# Tuning an antibody interface against a DUF551 protein

The target was a DUF551 domain-containing protein from Betaproteobacteria.

Target sequence: MHLNPLQRLLRWISVEESLPDSDLTVMTFSPVGSDDPVWLGYWDGEFWYSAEGFRIFVTHWMEFPEPPTEASHGA

Starting antibody Fv (heavy chain H: and light chain L:, each numbered sequentially): VH: EVQLQQPGPVLVKPGPSVKISCKASGFTFTDYHMHWVKQSHGKSLEWIGLVIPASGKTYYNQQFKGKATLTVDTSSSTAYMDLNSLTSEDSAVYYCTRPGYLRRGMDVWGTGTTVTVSS VL: QIVLTQSPALMAASPGEKVTITCSVSSSSIFGLLHWYQQKSETSPKPWIYGTSNLASGVPVRFSGSGSGTSYSLTISSMEAEDAATYYCQQHFNHTSTFGGGTKLEIK

This is the structural model for those sequences.
Amino acid sequence: MHLNPLQRLLRWISVEESLPDSDLTVMTFSPVGSDDPVWLGYWDGEFWYSAEGFRIFVTHWMEFPEPPTEASHGA
Amino acid sequence: EVQLQQPGPVLVKPGPSVKISCKASGFTFTDYHMHWVKQSHGKSLEWIGLVIPASGKTYYNQQFKGKATLTVDTSSSTAYMDLNSLTSEDSAVYYCTRPGYLRRGMDVWGTGTTVTVSS
Amino acid sequence: QIVLTQSPALMAASPGEKVTITCSVSSSSIFGLLHWYQQKSETSPKPWIYGTSNLASGVPVRFSGSGSGTSYSLTISSMEAEDAATYYCQQHFNHTSTFGGGTKLEIK
Repeated sequence: MHLNPLQRLLRWISVEESLPDSDLTVMTFSPVGSDDPVWLGYWDGEFWYSAEGFRIFVTHWMEFPEPPTEASHGA
Repeated sequence: EVQLQQPGPVLVKPGPSVKISCKASGFTFTDYHMHWVKQSHGKSLEWIGLVIPASGKTYYNQQFKGKATLTVDTSSSTAYMDLNSLTSEDSAVYYCTRPGYLRRGMDVWGTGTTVTVSS
Repeated sequence: QIVLTQSPALMAASPGEKVTITCSVSSSSIFGLLHWYQQKSETSPKPWIYGTSNLASGVPVRFSGSGSGTSYSLTISSMEAEDAATYYCQQHFNHTSTFGGGTKLEIK
């Protein structure tokens, strides 16, 4: 198994550090005003929205990890 | 009180366009997507598309691209749908609707506007 | 594109009967974001059940919702005449939405 560079990003990323690609669904951390502070959302290039389509205040985000890979078989 | 107000029935001729309004009240208009839904008589609900009021971005059901144009006027908290090149197939009830808070579906529906395209 | 298939398209029930309406989703519904609406003649659809199993405000407790993955249902424990309506399921996520074809429920 080979670890790719994206596996090194499995951490909460501050929105002040970087933003995800526009319209990419990511895990969002919204600590204020929600009973479910960890949910799904996206950056639309201007604002953050939940997957349902209401505006949320996001402090951190994380990409989904790649799916697990099957063990490699020898030749 | 959270409301989406739509005009009453309209009768239009084939060919030109019609513009249907959806006026929001009781909530922050720019905080929610606005969706549009078509219901032909005796048929199921068809999703037309959505507009994001804060940015004006739109997303359409492929079947309605070129038929419907969704816009907003944030100063009046009003969403609009323009239907062009009207035919009798466009006769339907049209709803605006917005999603609810986290995990909720479309929790507020407009009153519906019946469009009748006369032959 | 996600497809929602409701079954049956049409059914009737006598007062007091248990009713079950199903909604199959062509791929797994993420986090139970599967919703139900009740619509009576010439009125707007009304939110009925949201997030698989939560009753909307004012919905009688004889209604319940359940399901996971690709299979969801709406159940009425004991049919009443006022429950005659068309019921739609919906999945909405991000920038797309899909409705099921509806189930028309009649009172016998």

All structures and outcomes here were predicted by a model, and none was measured in an experiment.

## Aromatic contacts in CDR-L1 and CDR-H1

The first candidate, L:F31K, put a lysine in place of a ring that rested against the target's Leu40. Predicted binding was weaker than for the starting design. The model could not place the complex reliably, so the new contacts are unknown, but a charged side chain is probably a poor partner for leucine.

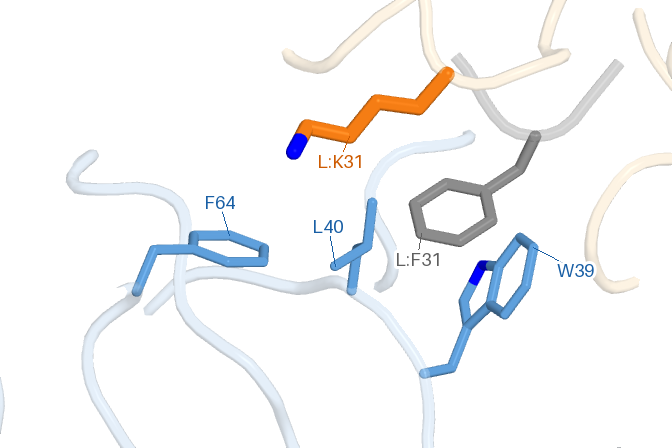
L:F31K near target Trp39, Leu40 and Phe64, with the old side chain in gray, the new one in orange and target residues in blue. Each close-up shows one of several predicted models, with close polar atoms joined by dashes; the discussion ignores those that don't recur across predictions.

H:Y32F removed the hydroxyl from a tyrosine lying against target Phe54. Predicted binding stayed about the same, and the substitution was not kept. Phenylalanine made the same contact, suggesting that the hydroxyl added little.

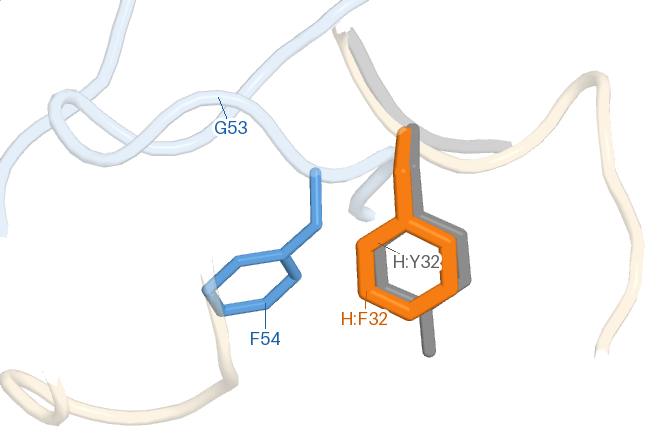
H:Y32F beside target Gly53 and Phe54.

## CDR-H3 and CDR-H2

H:Arg103 formed a salt bridge with target Asp36, leaned on Trp39 and hydrogen-bonded to Glu52 through its own backbone. With H:R103F, predicted binding weakened, and no dependable pose emerged. A ring with no polar groups may be ill suited to a spot beside two acidic residues.

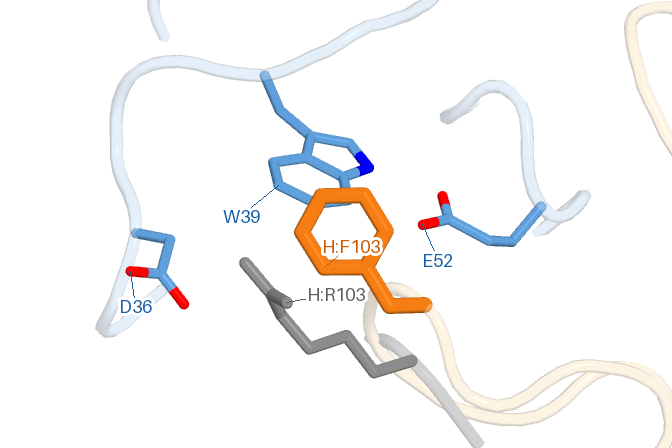
H:R103F among target Asp36, Trp39 and Glu52.

The next candidate paired H:I52Y with H:L102M. The isoleucine had touched target Tyr49, and the leucine Asp36 and Trp39. The pair gave weaker predicted binding. With the pose uncertain and two residues changed, neither can be singled out as the cause.

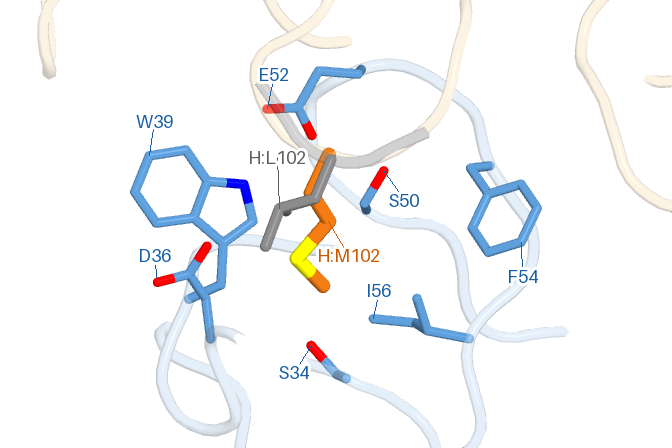
H:L102M with target residues including Asp36, Trp39 and Phe54.

H:L102S replaced that same leucine, next to Asp36 and Trp39, with a small polar residue. Predicted binding was essentially unchanged, so the starting design stood. Serine gave up both contacts but hydrogen-bonded to target Asp35, apparently an even trade.

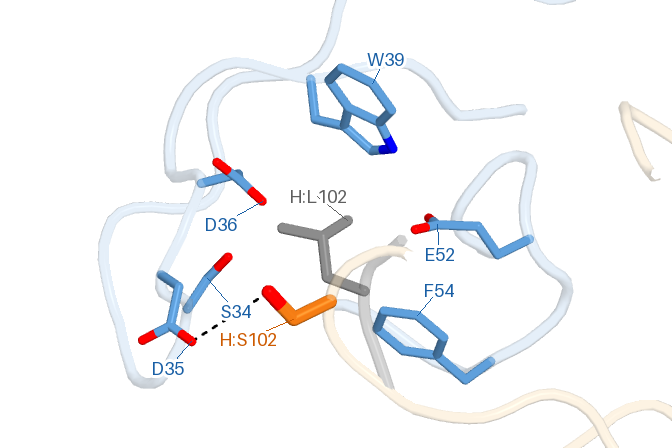
H:L102S near target Asp35, Asp36 and Trp39.

H:L102F instead offered Asp36 and Trp39 an aromatic ring in place of leucine. Predicted binding grew stronger, making this the best design so far. Phenylalanine kept both contacts and also reached target Phe54 and Ile56, so it probably covered more of this nonpolar patch.

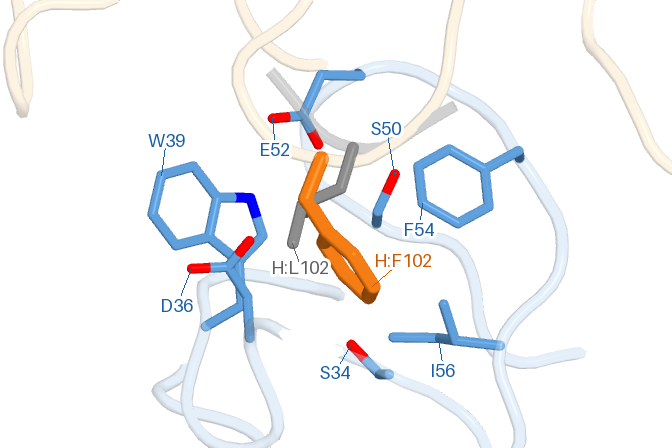
H:L102F among target Asp36, Trp39, Phe54 and Ile56.

H:Y59D and H:Y101F then changed two tyrosines, the first hydrogen-bonded to target Asp23 and the second lying against Phe54. Predicted binding hardly moved, and neither was carried forward. H:Asp59 found no lasting partner, while H:Phe101 stayed on Phe54. Unless the effects cancelled, neither hydroxyl mattered much.

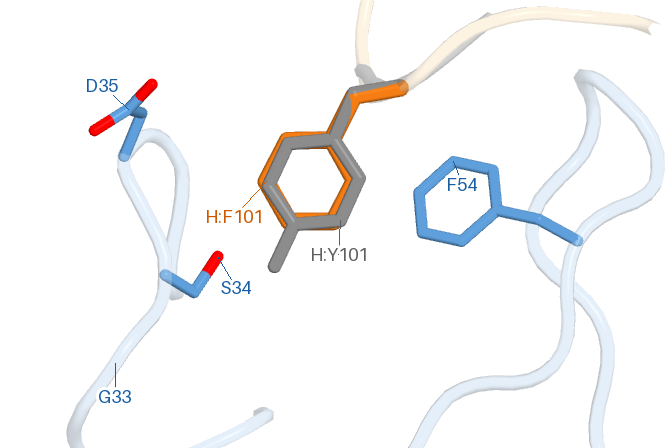
H:Y101F near target Gly33, Ser34, Asp35 and Phe54.

## Around the target's Tyr42

L:H95M replaced a histidine that touched target Asp23 and Tyr42 and hydrogen-bonded to the latter. Predicted binding was weaker than for the best design so far. Methionine still touched both residues, but the hydrogen bond was gone, as was the contact of L:Asn94 with Tyr42. These losses seem to have outweighed a new salt bridge between H:Lys57 and Asp23.

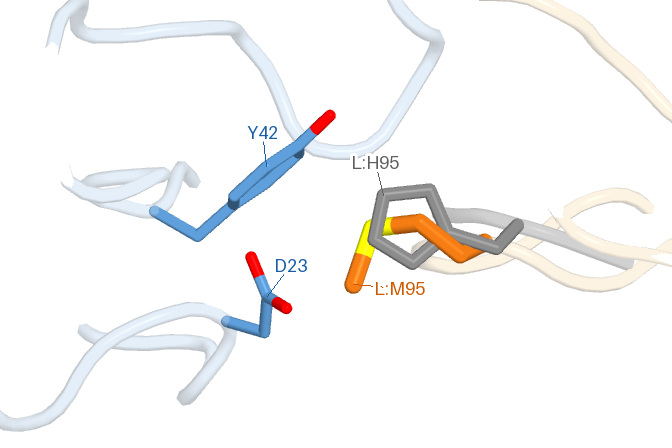
L:H95M beside target Asp23 and Tyr42.

H:His33 also hydrogen-bonded to Tyr42, while sitting against target Tyr49 and Gly53 and making a backbone-to-backbone hydrogen bond with Gly53. H:H33F strengthened predicted binding and joined H:L102F in the best design so far. Phenylalanine lost the bond to Tyr42 but kept the rest. Elsewhere, L:Leu33 gained a contact with Glu52 and L:Phe31 lost one with Phe64. A less polar ring may simply suit the surface formed by Tyr49 and Gly53.

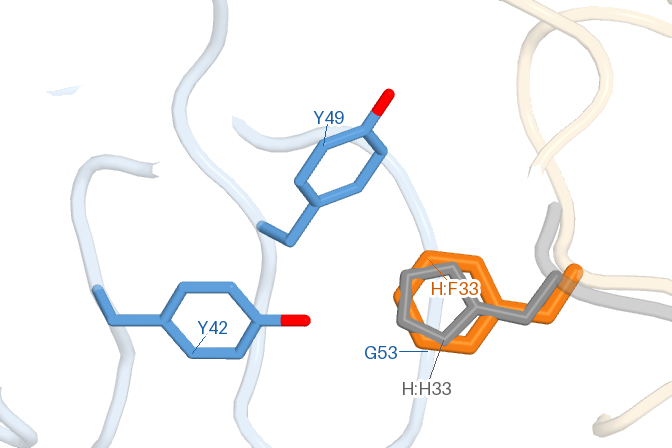
H:H33F with target Tyr42, Tyr49 and Gly53.

L:H95F made the same exchange at the light-chain histidine, which still touched Tyr42 and hydrogen-bonded to it. Here the result was weaker predicted binding. The new ring contacted Asp23 and Tyr42, and H:Phe33 now reached Tyr42 too, but the hydrogen bond disappeared. Since methionine had fared similarly, this position appears to need a polar partner for the tyrosine hydroxyl.

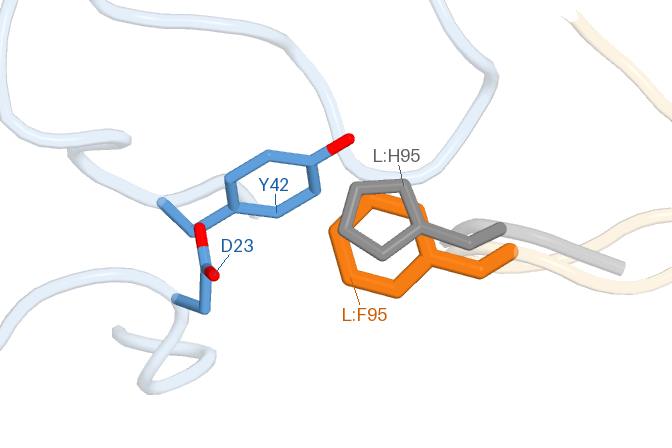
L:H95F beside target Asp23 and Tyr42.

## Asp36, Trp39 and Glu52 on the target

H:Y32M and H:R103L together replaced the ring against Phe54 and the arginine that paired with Asp36 and contacted Trp39 and Glu52. Predicted binding was much weaker. Methionine still touched Phe54, and leucine retained the Trp39 contact and the backbone bond to Glu52, but the salt bridge was lost. H:Phe102 also left Asp36, and H:Tyr101 lost a hydrogen bond to the backbone of target Gly33. Leaving Asp36 without its partner would fit the H:R103F result, although H:Y32M may share the blame.

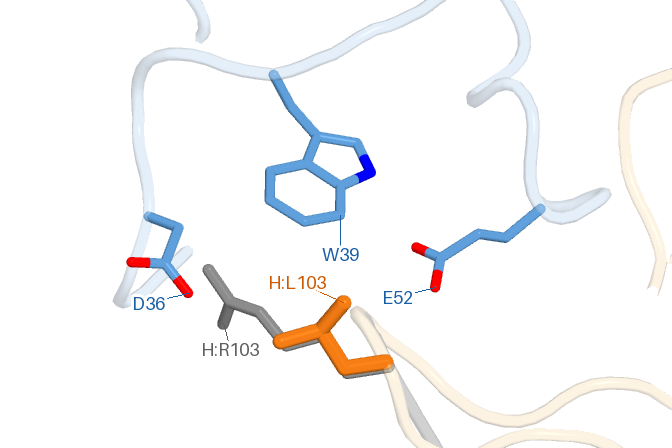
H:R103L among target Asp36, Trp39 and Glu52.

H:R103H exchanged that arginine, with its salt bridge to Asp36, for a shorter polar ring. Predicted binding became stronger, and the best design so far took on the histidine. It hydrogen-bonded to both Asp36 and Glu52, nestled against Trp39 and Glu52, and preserved the backbone bond. H:Phe102 also gained a contact with Asp35. Engaging both acids probably counted for more than a salt bridge to one, and neither phenylalanine nor leucine has a side chain that can form such bonds.

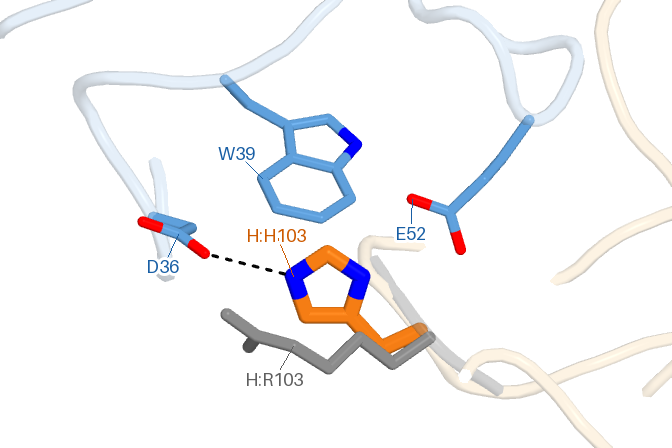
H:R103H among target Asp36, Trp39 and Glu52.

The next candidate combined H:F33W, enlarging the ring on Tyr49 and Gly53, with H:H103R, removing the histidine bonded to Asp36 and Glu52. Together they weakened predicted binding. Tryptophan added a contact with Tyr42. Arginine recovered its salt bridge but lacked the side-chain bond to Glu52, and both H:Phe102 and H:Arg104 lost hold of Asp35. Undoing the previous gain could explain the result by itself, so the effect of tryptophan remains unclear.

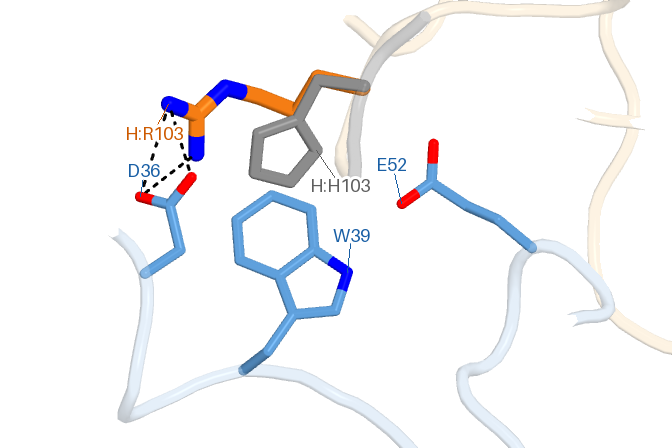
H:H103R among target Asp36, Trp39 and Glu52.

## CDR-L3 and the middle of CDR-H3

L:His92 lay against target Glu52 and hydrogen-bonded to its backbone. Under L:H92F, predicted binding was weaker. Phenylalanine touched Glu52 and Gly53 but could not make the hydrogen bond, which was the likely cost.

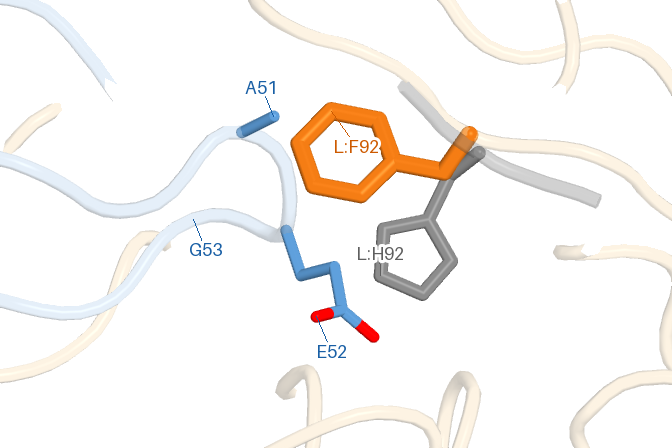
L:H92F near target Ala51, Glu52 and Gly53.

By now H:Phe102 spread across target Ser34, Asp35, Asp36, Trp39, Phe54 and Ile56. H:F102N left predicted binding about level, and the best design so far kept its phenylalanine. Asparagine touched only Asp35, hydrogen-bonding to its backbone. Three neighboring interactions also vanished: H:Tyr101 with Gly33, the backbone of H:His103 with Glu52, and H:Arg104 with Asp35. As with serine, a polar bond to Asp35 may have compensated, but the contacts do not fully explain why so many losses cost so little.

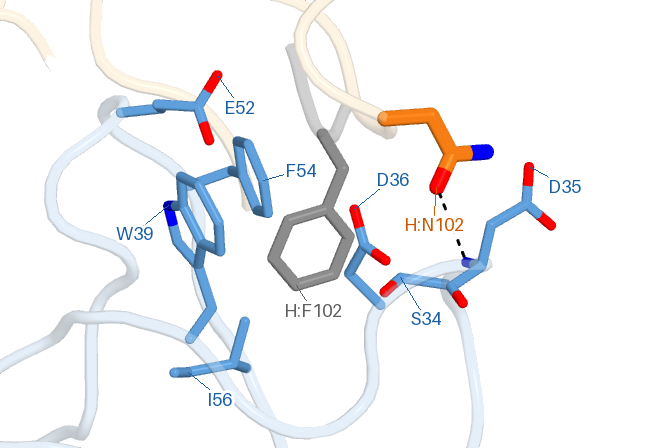
H:F102N with target residues including Asp35, Asp36, Trp39 and Phe54.

L:H92R put a long, positively charged side chain in place of the histidine that touched Glu52 and bonded to its backbone. The candidate showed far weaker predicted binding. Arginine kept the hydrogen bond but no longer sat snugly against Glu52, and it formed no salt bridge. In CDR-H3, H:Phe102 lost Asp35 and Asp36, and H:Arg104 lost Asp35. Taken with the phenylalanine result, this suggests that the position needs both a compact ring and a hydrogen bond.

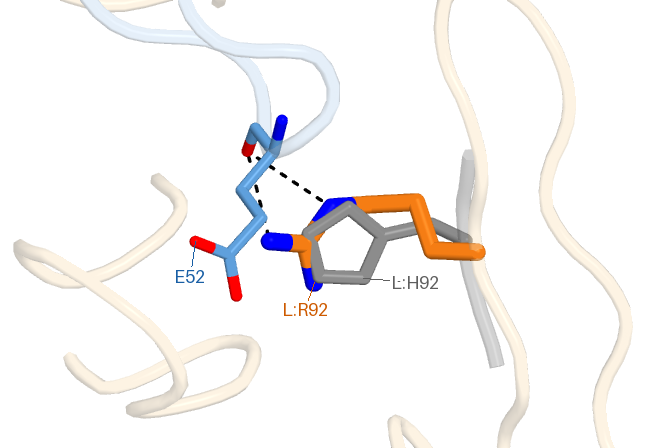
L:H92R beside target Glu52.

H:F102N was then paired with L:N94K. The phenylalanine had the broad footprint described above, while L:Asn94 hydrogen-bonded to target Thr25, touched Ala51 and made a backbone-to-backbone bond with it. This combination gave stronger predicted binding, and both substitutions were kept. H:Asn102 touched Ser34 and Asp35 and bonded to the Asp35 backbone, with the same three neighboring losses as before. L:Lys94 preserved the old interactions, lay along Tyr42 and added a hydrogen bond to the backbone of Asp23. Because H:F102N alone had been neutral, the lysine's longer reach probably supplied the gain, though it was never tried without H:Asn102.

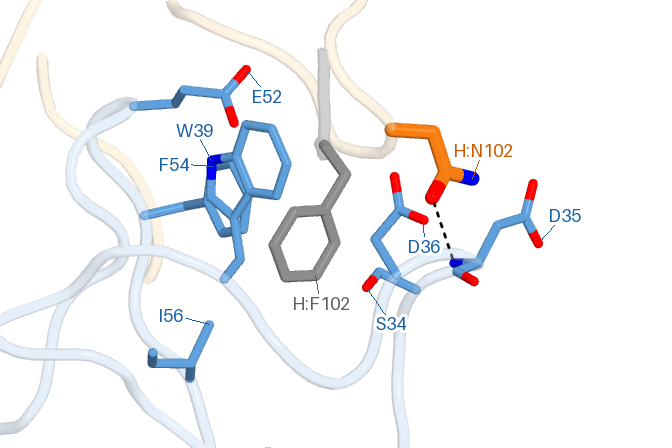
H:F102N with target residues including Ser34, Asp35, Trp39 and Phe54.

## The whole interface

That last candidate was the best overall, carrying H:H33F, H:L102N, H:R103H and L:N94K relative to the start. Its predicted binding was much stronger than that of the starting design, and its interface was modelled with confidence.

Final sequence: VH: EVQLQQPGPVLVKPGPSVKISCKASGFTFTDYFMHWVKQSHGKSLEWIGLVIPASGKTYYNQQFKGKATLTVDTSSSTAYMDLNSLTSEDSAVYYCTRPGYNHRGMDVWGTGTTVTVSS VL: QIVLTQSPALMAASPGEKVTITCSVSSSSIFGLLHWYQQKSETSPKPWIYGTSNLASGVPVRFSGSGSGTSYSLTISSMEAEDAATYYCQQHFKHTSTFGGGTKLEIK

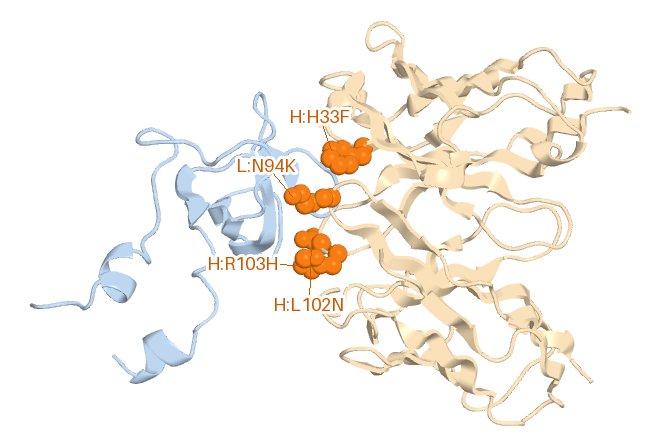
The final complex, with the target in pale blue, the binder in pale orange and the side chains that differ from the start as orange spheres.

## What this target wants from a binder

The predictions favored three histidines, each combining close contact with hydrogen bonding: H:His103 at the target's Asp36, Trp39 and Glu52, L:His92 at Glu52, and L:His95 at Tyr42. Nonpolar replacements are best avoided at all three. Arginine was also less favored than histidine at H:103 and especially at L:92, despite the nearby acids.

On the less polar surfaces, the predictions favored phenylalanine over histidine at H:33, against Tyr49 and Gly53, and over lysine at L:31, against Leu40. The rings at H:32 and H:101 rested on Phe54 and appeared not to need their hydroxyls.

H:102 was more forgiving, accepting either a broad aromatic ring or a small polar side chain bonded to Asp35. Alongside asparagine there, the predictions favored lysine at L:94, long enough to lie along Tyr42 and reach the backbone of Asp23 while keeping its bonds to Thr25 and Ala51.